Mutating a minibinder against a phage XkdN-like protein

An isoleucine on a strand of the target, a phage XkdN-like protein, stood out in this site: the starting minibinder paired with its backbone and gathered several hydrophobic side chains around it. All structures and binding changes here were computed, and none was checked by measurement.

Target sequence: MNMVDRLLKADVVNKLAERPEKKVKMERLSKLFGFDFIITLRAIDPERYADIQKMAVDFTNGSADNIDIYQMQTQTLLAGIADPDLKNKDLLEKFGAVLPGDIIRKLFLAGEIADLTAQITELNGYTTQEKADKAVKN

Starting binder: SDEMKKAIQEIAKEAKNQYGLKIESIEIGEDGKVTIKVKDKDGNKVKVTVTVEPEVAKNPAAFFKVMKMVLPVIANIVKEIKEKKN

Predicted starting complex, target first:
């Protein structure tokens, strides 16, 4: 049975709608708030992820000279955090945020933002250094 | 620092292994401005700038994590430049 035949028989459509998820406990925020602050990360839809990456690039005269990391990190986290809902209006008002993205840097430290975006990158099928190192040793 | 040099080496290794990119240099300013010079297999040079928070620029582990997100974008920039040349 060839691969096309396998795809035609399998429940491909429903299974593809299931995107990888990962729960992350935020240690600093958990201690600060006095409860376990756990974030659910989810792989971003491939077309949306490509749009986020494209929008971060400034193409001038056919040459790229800047990647807007601030915007790229913000959009990646807004798309890749399934829980909590960072678009919740009551939450935005409590944090004094005009846009959902404003919450990101009110809530997280720069290192935490880097860590969360790296994990979302891994969920979308990119290799992490930890997995590559482990594969070499094992 | 030695830790930052190791992070840069790992970034360069991933760029080559995952994306077929040769990183010529990564210059990290104390203000968080990062300049990355990349060469593709055809010898075309691309210069990309990225600004990170200063505390990220000083932390090798955090910097590596940011660069992992950036590498696929750089790869796409290289593809776009080659296509526009045609």
């Amino acid at each position: 049975m060839n691969m096309v035949d396998r795809l035609l028989k399998a429940d491909v459509v429903n299974k593809l709608a299931e995107r990888p998820e990962k729960k992350v406990k935020m240690e600093r925020l958990s201690k600060l708030f006095g409860f376990d602050f756990i974030i659910t990360l989810r792989a971003i839809d491939p077309e949306r992820y490509a749009d986020i990456q494209k929008m971060a690039v400034d193409f001038t005269n056919g040459s790229a000279d800047n990647i807007d990391i601030y915007q790229m990190q913000t959009q990646t986290l807004l798309a890749g955090i399934a829980d909590p809902d960072l678009k919740n209006k009551d939450l935005l008002e409590k944090f004094g945020a005009v846009l959902p993205g404003d919450i990101i840097r009110k809530l997280f430290l720069a290192g935490e933002i880097a860590d969360l975006t790296a994990q979302i990158t891994e969920l979308n099928g990119y290799t992490t250094q930890e997995k590559a190192d482990k594969a070499v040793k094992n | 620092s030695d830790e930052m040099k190791k992070a840069i080496q790992e970034i360069a290794k991933e760029a080559k292994n995952q994306y077929g990119l040769k990183i010529e240099s990564i210059e990290i300013g104390e203000d968080g401005k990062v300049t990355i010079k990349v060469k593709d297999k055809d010898g075309n040079k691309v210069k990309v700038t990225v600004t990170v928070e200063p505390e990220v620029a000083k932390n090798p582990a955090a910097f590596f994590k940011v660069m992992k997100m950036v590498l696929p974008v750089i790869a796409n920039i290289v593809k776009e430049i080659k296509e526009k040349k045609n």

That isoleucine was the target's Ile67, which met the binder's third strand. The binder's third helix lay against the target's helices. Each trial was compared with the parent, meaning the best design up to that point.

1. On a quick pass, mutating binder lysine 65 to valine was predicted to hurt binding. The lysine had packed against target Ala114, Asp115 and Ala118 and formed a salt bridge with Asp115. With valine, no reliable pose emerged. A short, uncharged side chain presumably could replace neither the reach nor the charge.

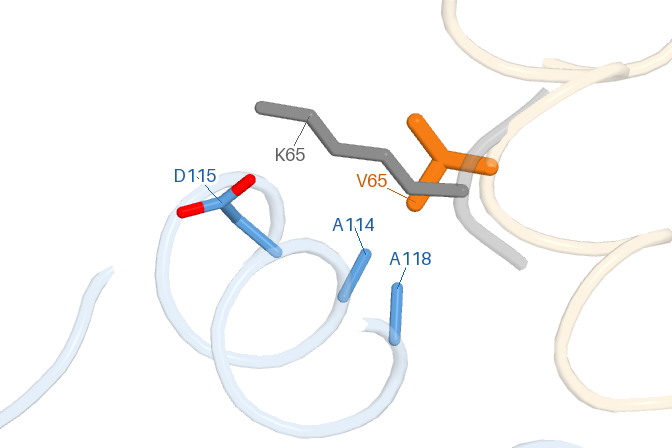
Binder lysine 65 to valine beside target Ala114, Asp115 and Ala118, with the old side chain gray, the new one orange and target residues blue. Dashes in these pictures mark polar contacts in a single prediction; the text goes by what most predictions agree on, which may be fewer bonds.

2. With valine 50 to methionine, the binder was predicted to be far stronger than its parent. Both side chains reached from the third strand to target Ile67 and Ile69, and binder Val52 now met Ile69 too. The longer, flexible methionine probably filled this hydrophobic patch better. It was carried forward.

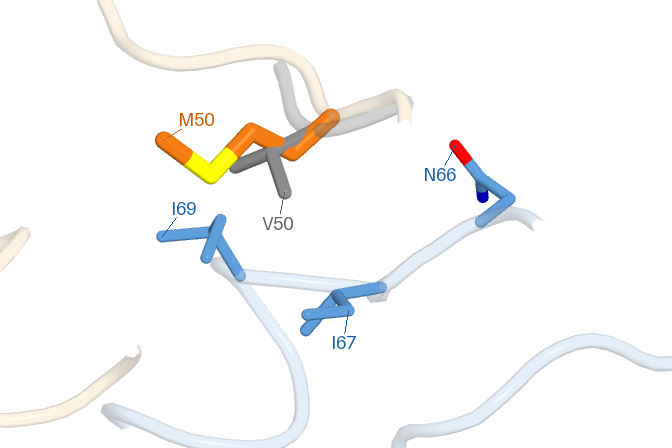
Binder valine 50 to methionine, with target Asn66, Ile67 and Ile69.

3. Modelling methionine 69 to asparagine gave severely impaired binding. From the binder's third helix, methionine had nestled among target Ile69, Met72, Gln73 and Thr117. Asparagine instead hydrogen-bonded to target Tyr49 and Thr121, while binder Val52, Val56 and Val66 lost contacts. The new polar bonds apparently could not repay the lost hydrophobic packing.

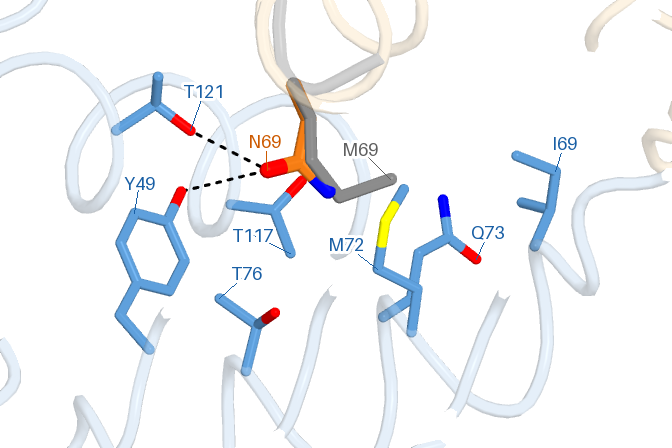
Binder methionine 69 to asparagine, with target Tyr49, Ile69, Met72, Gln73, Thr117 and Thr121.

4. Carrying threonine 49 to leucine, proline 72 to glutamine and isoleucine 77 to valine, the binder was expected to be much weaker. Leucine shifted the strand pairing and lacked threonine's hydroxyl for bonding to target Asn66. Glutamine kept proline's contact with target Tyr126 and added target Tyr49. Valine touched target Phe59 but gave up Val57, Ala64 and Ile67. The blame could not be divided.

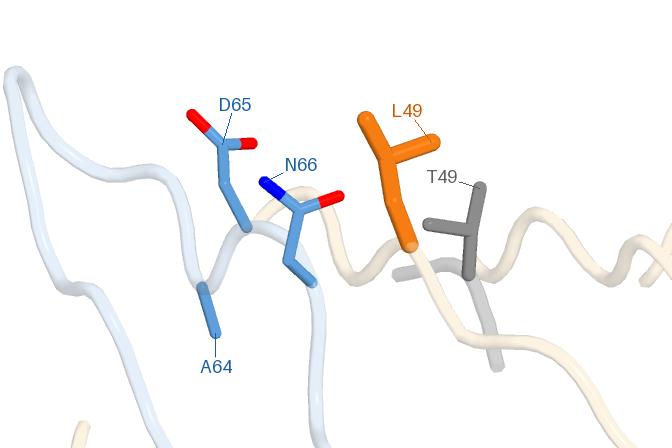
Binder threonine 49 to leucine, with target Ala64, Asp65 and Asn66.

5. I'd call isoleucine 23 to leucine, threonine 51 to lysine and alanine 62 to aspartate a predicted gain for binding. Position 23 stayed clear of the target, while 51 and 62 only grazed it before and after. Binder Lys68 gained a salt bridge to target Glu122, but the mutated residues' own contacts explained little. All three entered the parent.

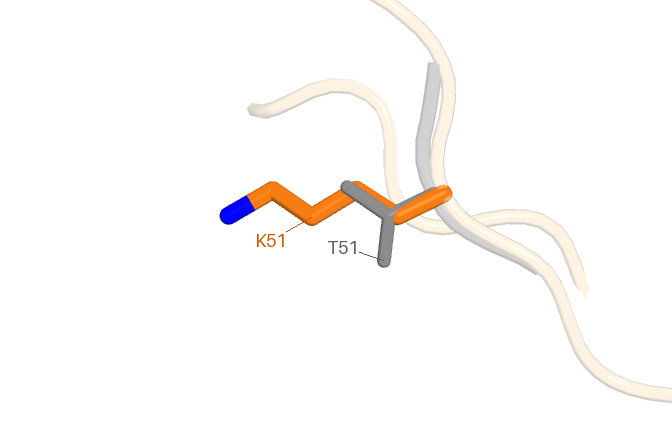
Binder threonine 51 to lysine, with no target residue near enough to draw.

6. At first pass, threonine 49 to serine with leucine 71 to arginine lowered predicted binding. Serine kept the backbone pairing with target Ile67 but lost the hydrogen bond to Asn66. Arginine brushed target Thr127, where leucine had made no lasting contact. Threonine's branched side chain favors strands, so serine may have loosened this one, though either mutation could have been responsible.

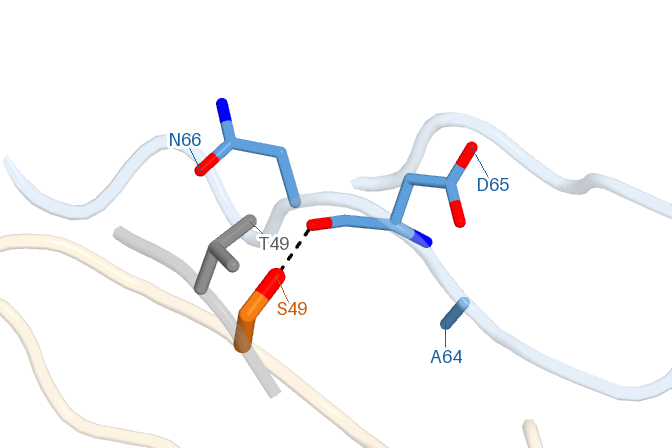
Binder threonine 49 to serine, with target Ala64, Asp65 and Asn66.

7. Tried alone, leucine 71 to arginine made a weaker binder in the prediction. Neither residue held a contact with the target, and binder Glu80 picked up target Phe59, so the contacts did not account for the drop. Perhaps leucine supported the binder's own fold. Arginine alone could therefore have explained the previous loss.

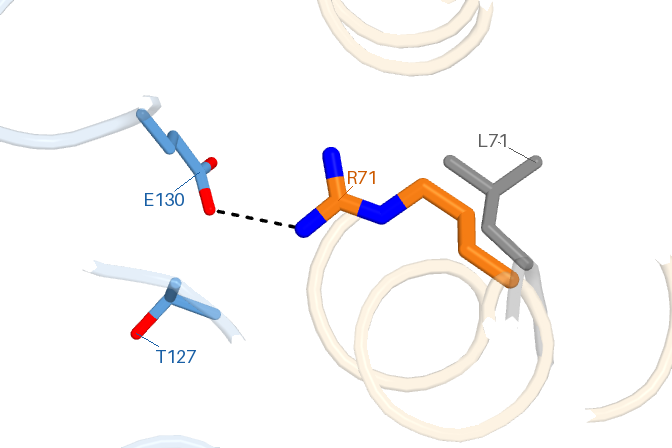
Binder leucine 71 to arginine, the old binder laid onto the new pose, with target Thr127 and Glu130.

8. The computed result for lysine 45 to glutamate, threonine 49 to serine and leucine 71 to arginine was badly impaired binding. Serine again lost target Asn66, and arginine skimmed target Thr128. The only difference from trial 6 was the charge reversal at binder position 45, which suggested that it added to the harm. Neither residue there engaged the target steadily, leaving the reason unclear.

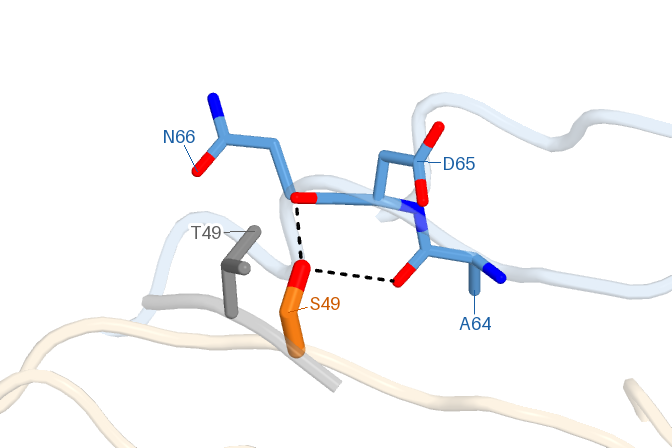
Binder threonine 49 to serine, shown against target Ala64, Asp65 and Asn66.

9. With lysine 51 to isoleucine and methionine 69 to glycine, the binder was predicted to fall far behind the parent. Position 51 remained marginal. Glycine gave up methionine's packing, only grazing target Met72 and Thr121, and binder Val73 lost Met72 as well. Glycine leaves a cavity and destabilizes helices, making it the likelier culprit.

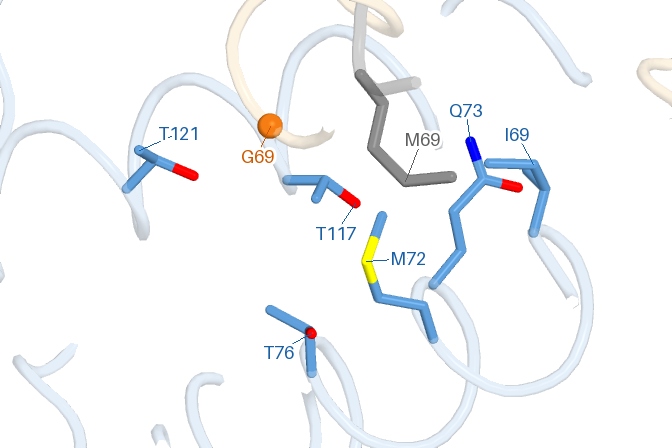
Binder methionine 69 to glycine, with target Ile69, Met72, Gln73, Thr117 and Thr121.

10. I'd count lysine 16 to leucine, threonine 49 to serine and phenylalanine 64 to tyrosine as a predicted loss. Position 16 stayed off the interface, and the new tyrosine made only a glancing contact with target Ala132. Serine once more dropped the bond to target Asn66, a plausible but unisolated cause.

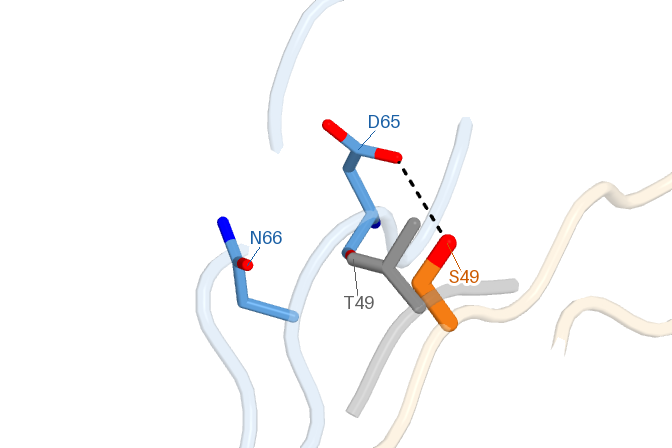
Binder threonine 49 to serine, with target Asp65 and Asn66.

11. A quick look at glutamate 53 to histidine, asparagine 76 to phenylalanine and glutamate 80 to isoleucine predicted poorer binding. Histidine, in a binder loop, stayed against target Ala110 but lost glutamate's salt bridge to Arg105. Phe76 and Ile80 replaced faint contacts with packing on target Lys54 and Phe59, respectively. The lost charge pair may have outweighed those additions.

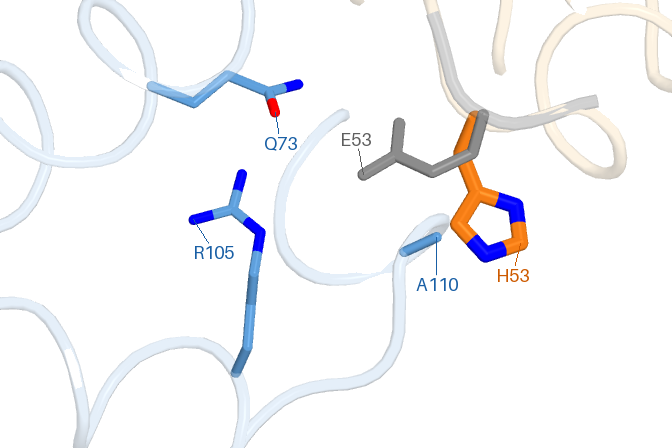
Binder glutamate 53 to histidine, with target Gln73, Arg105 and Ala110.

12. The variant with lysine 68 to tyrosine and isoleucine 81 to valine was modelled as a stronger binder. Lysine had touched target Ala118 and paired with Glu122. Tyrosine surrendered that salt bridge but spread across Ala118, Thr121, Glu122 and Thr127, hydrogen-bonding to the Thr127 backbone. Position 81 had no stable contact either way, so the broad ring was the likelier contributor, though it was not tested alone. Both mutations were kept.

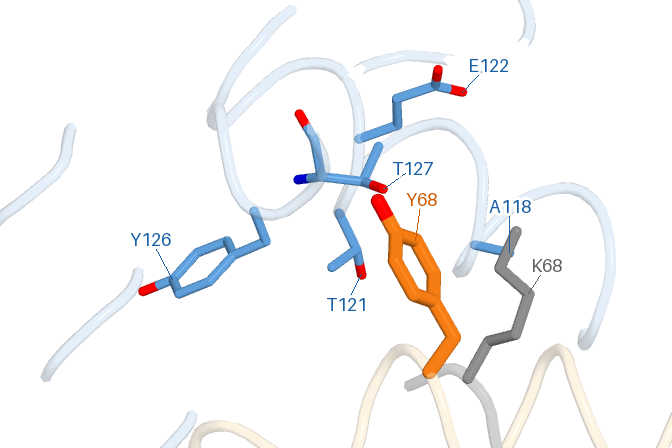
Binder lysine 68 to tyrosine, with target Ala118, Thr121, Glu122, Tyr126 and Thr127.

13. Modelling threonine 49 to serine with methionine 69 to leucine returned reduced binding. This time serine retained the bond to target Asn66. Leucine held target Met72 and Thr117 but missed Gln73, and binder Lys47 lost its backbone bond to target Asp65. Branched leucine may have fitted less well than slender methionine despite being similarly hydrophobic.

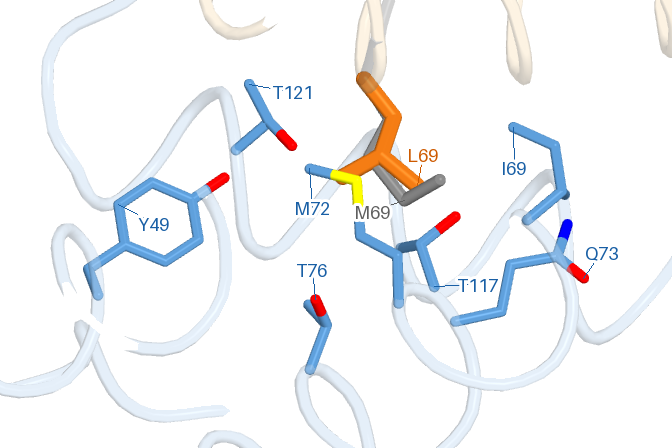
Binder methionine 69 to leucine, with target Ile69, Met72, Gln73 and Thr117.

14. Carrying glutamate 14 to aspartate, valine 56 to alanine and methionine 69 to leucine, the binder was predicted to be far weaker. Where glutamate had brushed target Thr127, aspartate engaged Thr128 and the Gln129 backbone. However, alanine lost valine's contact with target Ala110, leucine missed target Thr117, and binder Val52 left target Ile69. New peripheral contacts seemed a poor trade for central packing.

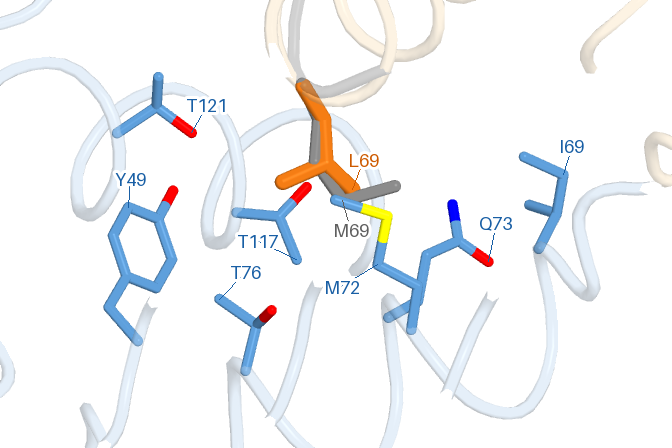
Binder methionine 69 to leucine, shown among target Met72, Gln73, Thr117 and Thr121.

15. I'd call valine 48 to asparagine about neutral for predicted binding. Asparagine preserved valine's packing on target Ile67 and added a hydrogen bond to the target's Asp65 backbone, while binder Lys47 lost its own bond there. The gain and loss may have cancelled. The parent kept valine.

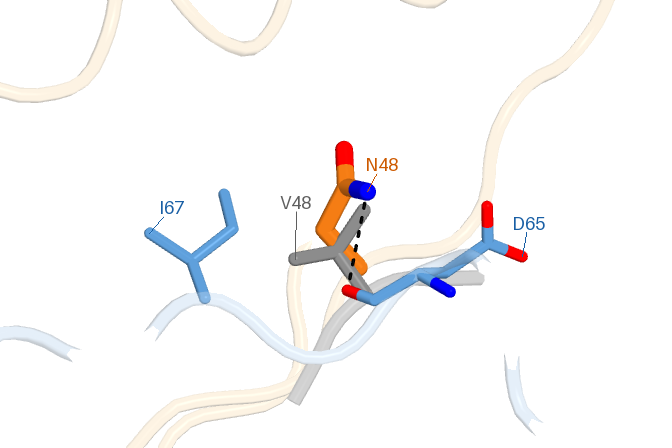
Binder valine 48 to asparagine, with target Asp65 and Ile67.

16. On a quick pass, glutamate 14 to tyrosine with glutamate 55 to phenylalanine was expected to weaken binding. Tyrosine firmed up a faint contact with target Thr127, but phenylalanine lost glutamate's packing on target Ala110. Binder Lys47 and Ile77 also let go of target Asp65. The extra aromatic bulk apparently did not compensate.

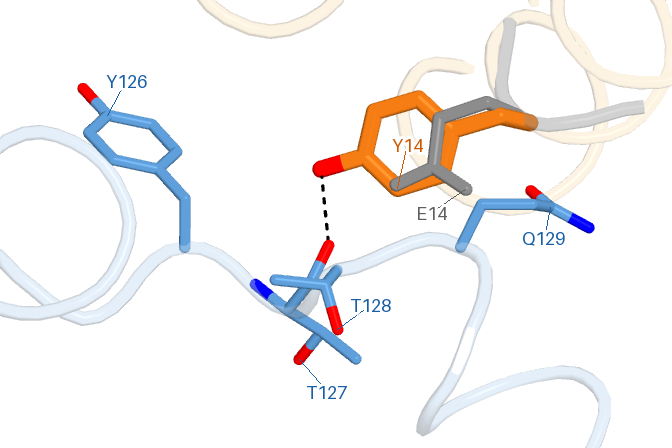
Binder glutamate 14 to tyrosine, with target Tyr126, Thr127, Thr128 and Gln129.

The best design overall came from trial 12. It combined Leu23, Met50, Lys51, Asp62, Tyr68 and Val81, had a confidently modelled interface, and was predicted to bind far better than the start.

Final binder: SDEMKKAIQEIAKEAKNQYGLKLESIEIGEDGKVTIKVKDKDGNKVKVTMKVEPEVAKNPADFFKVMYMVLPVIANIVKEVKEKKN

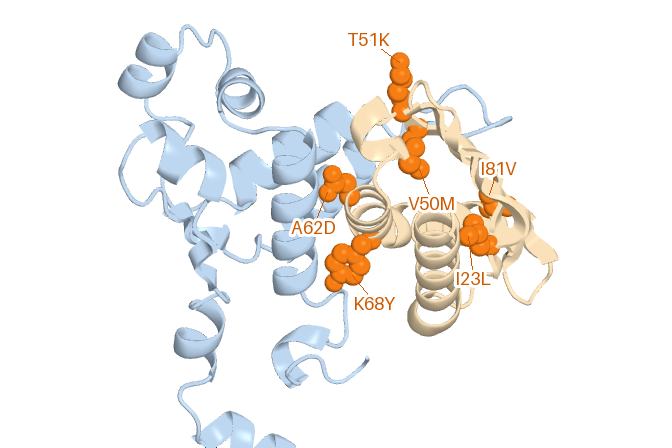
The final complex, with the target pale blue, the binder pale orange and side chains that differ from the start as orange spheres.

For this target, the predictions favored a binder strand paired with target Asp65 and Ile67, with threonine at binder position 49 bonding to Asn66. They favored methionine at 50 over the target's two isoleucines, and methionine at 69 against target Met72, Gln73 and Thr117. Binder Val56, Val73 and Ile77 supplied the surrounding hydrophobic packing.

Around that core, the preferred design kept binder Lys65 opposite target Asp115 and binder Glu53 opposite target Arg105, with a tyrosine at 68 reaching target Thr127. Only the lysine was tested singly. Position 48 tolerated asparagine.

The predictions argued against a short, uncharged residue at binder position 65, a polar or tiny one at 69, and arginine at 71. Leucine at 69 and replacements for Thr49 were also disfavored, though only in combinations. Extra contacts at the rim did not rescue designs that lost central packing.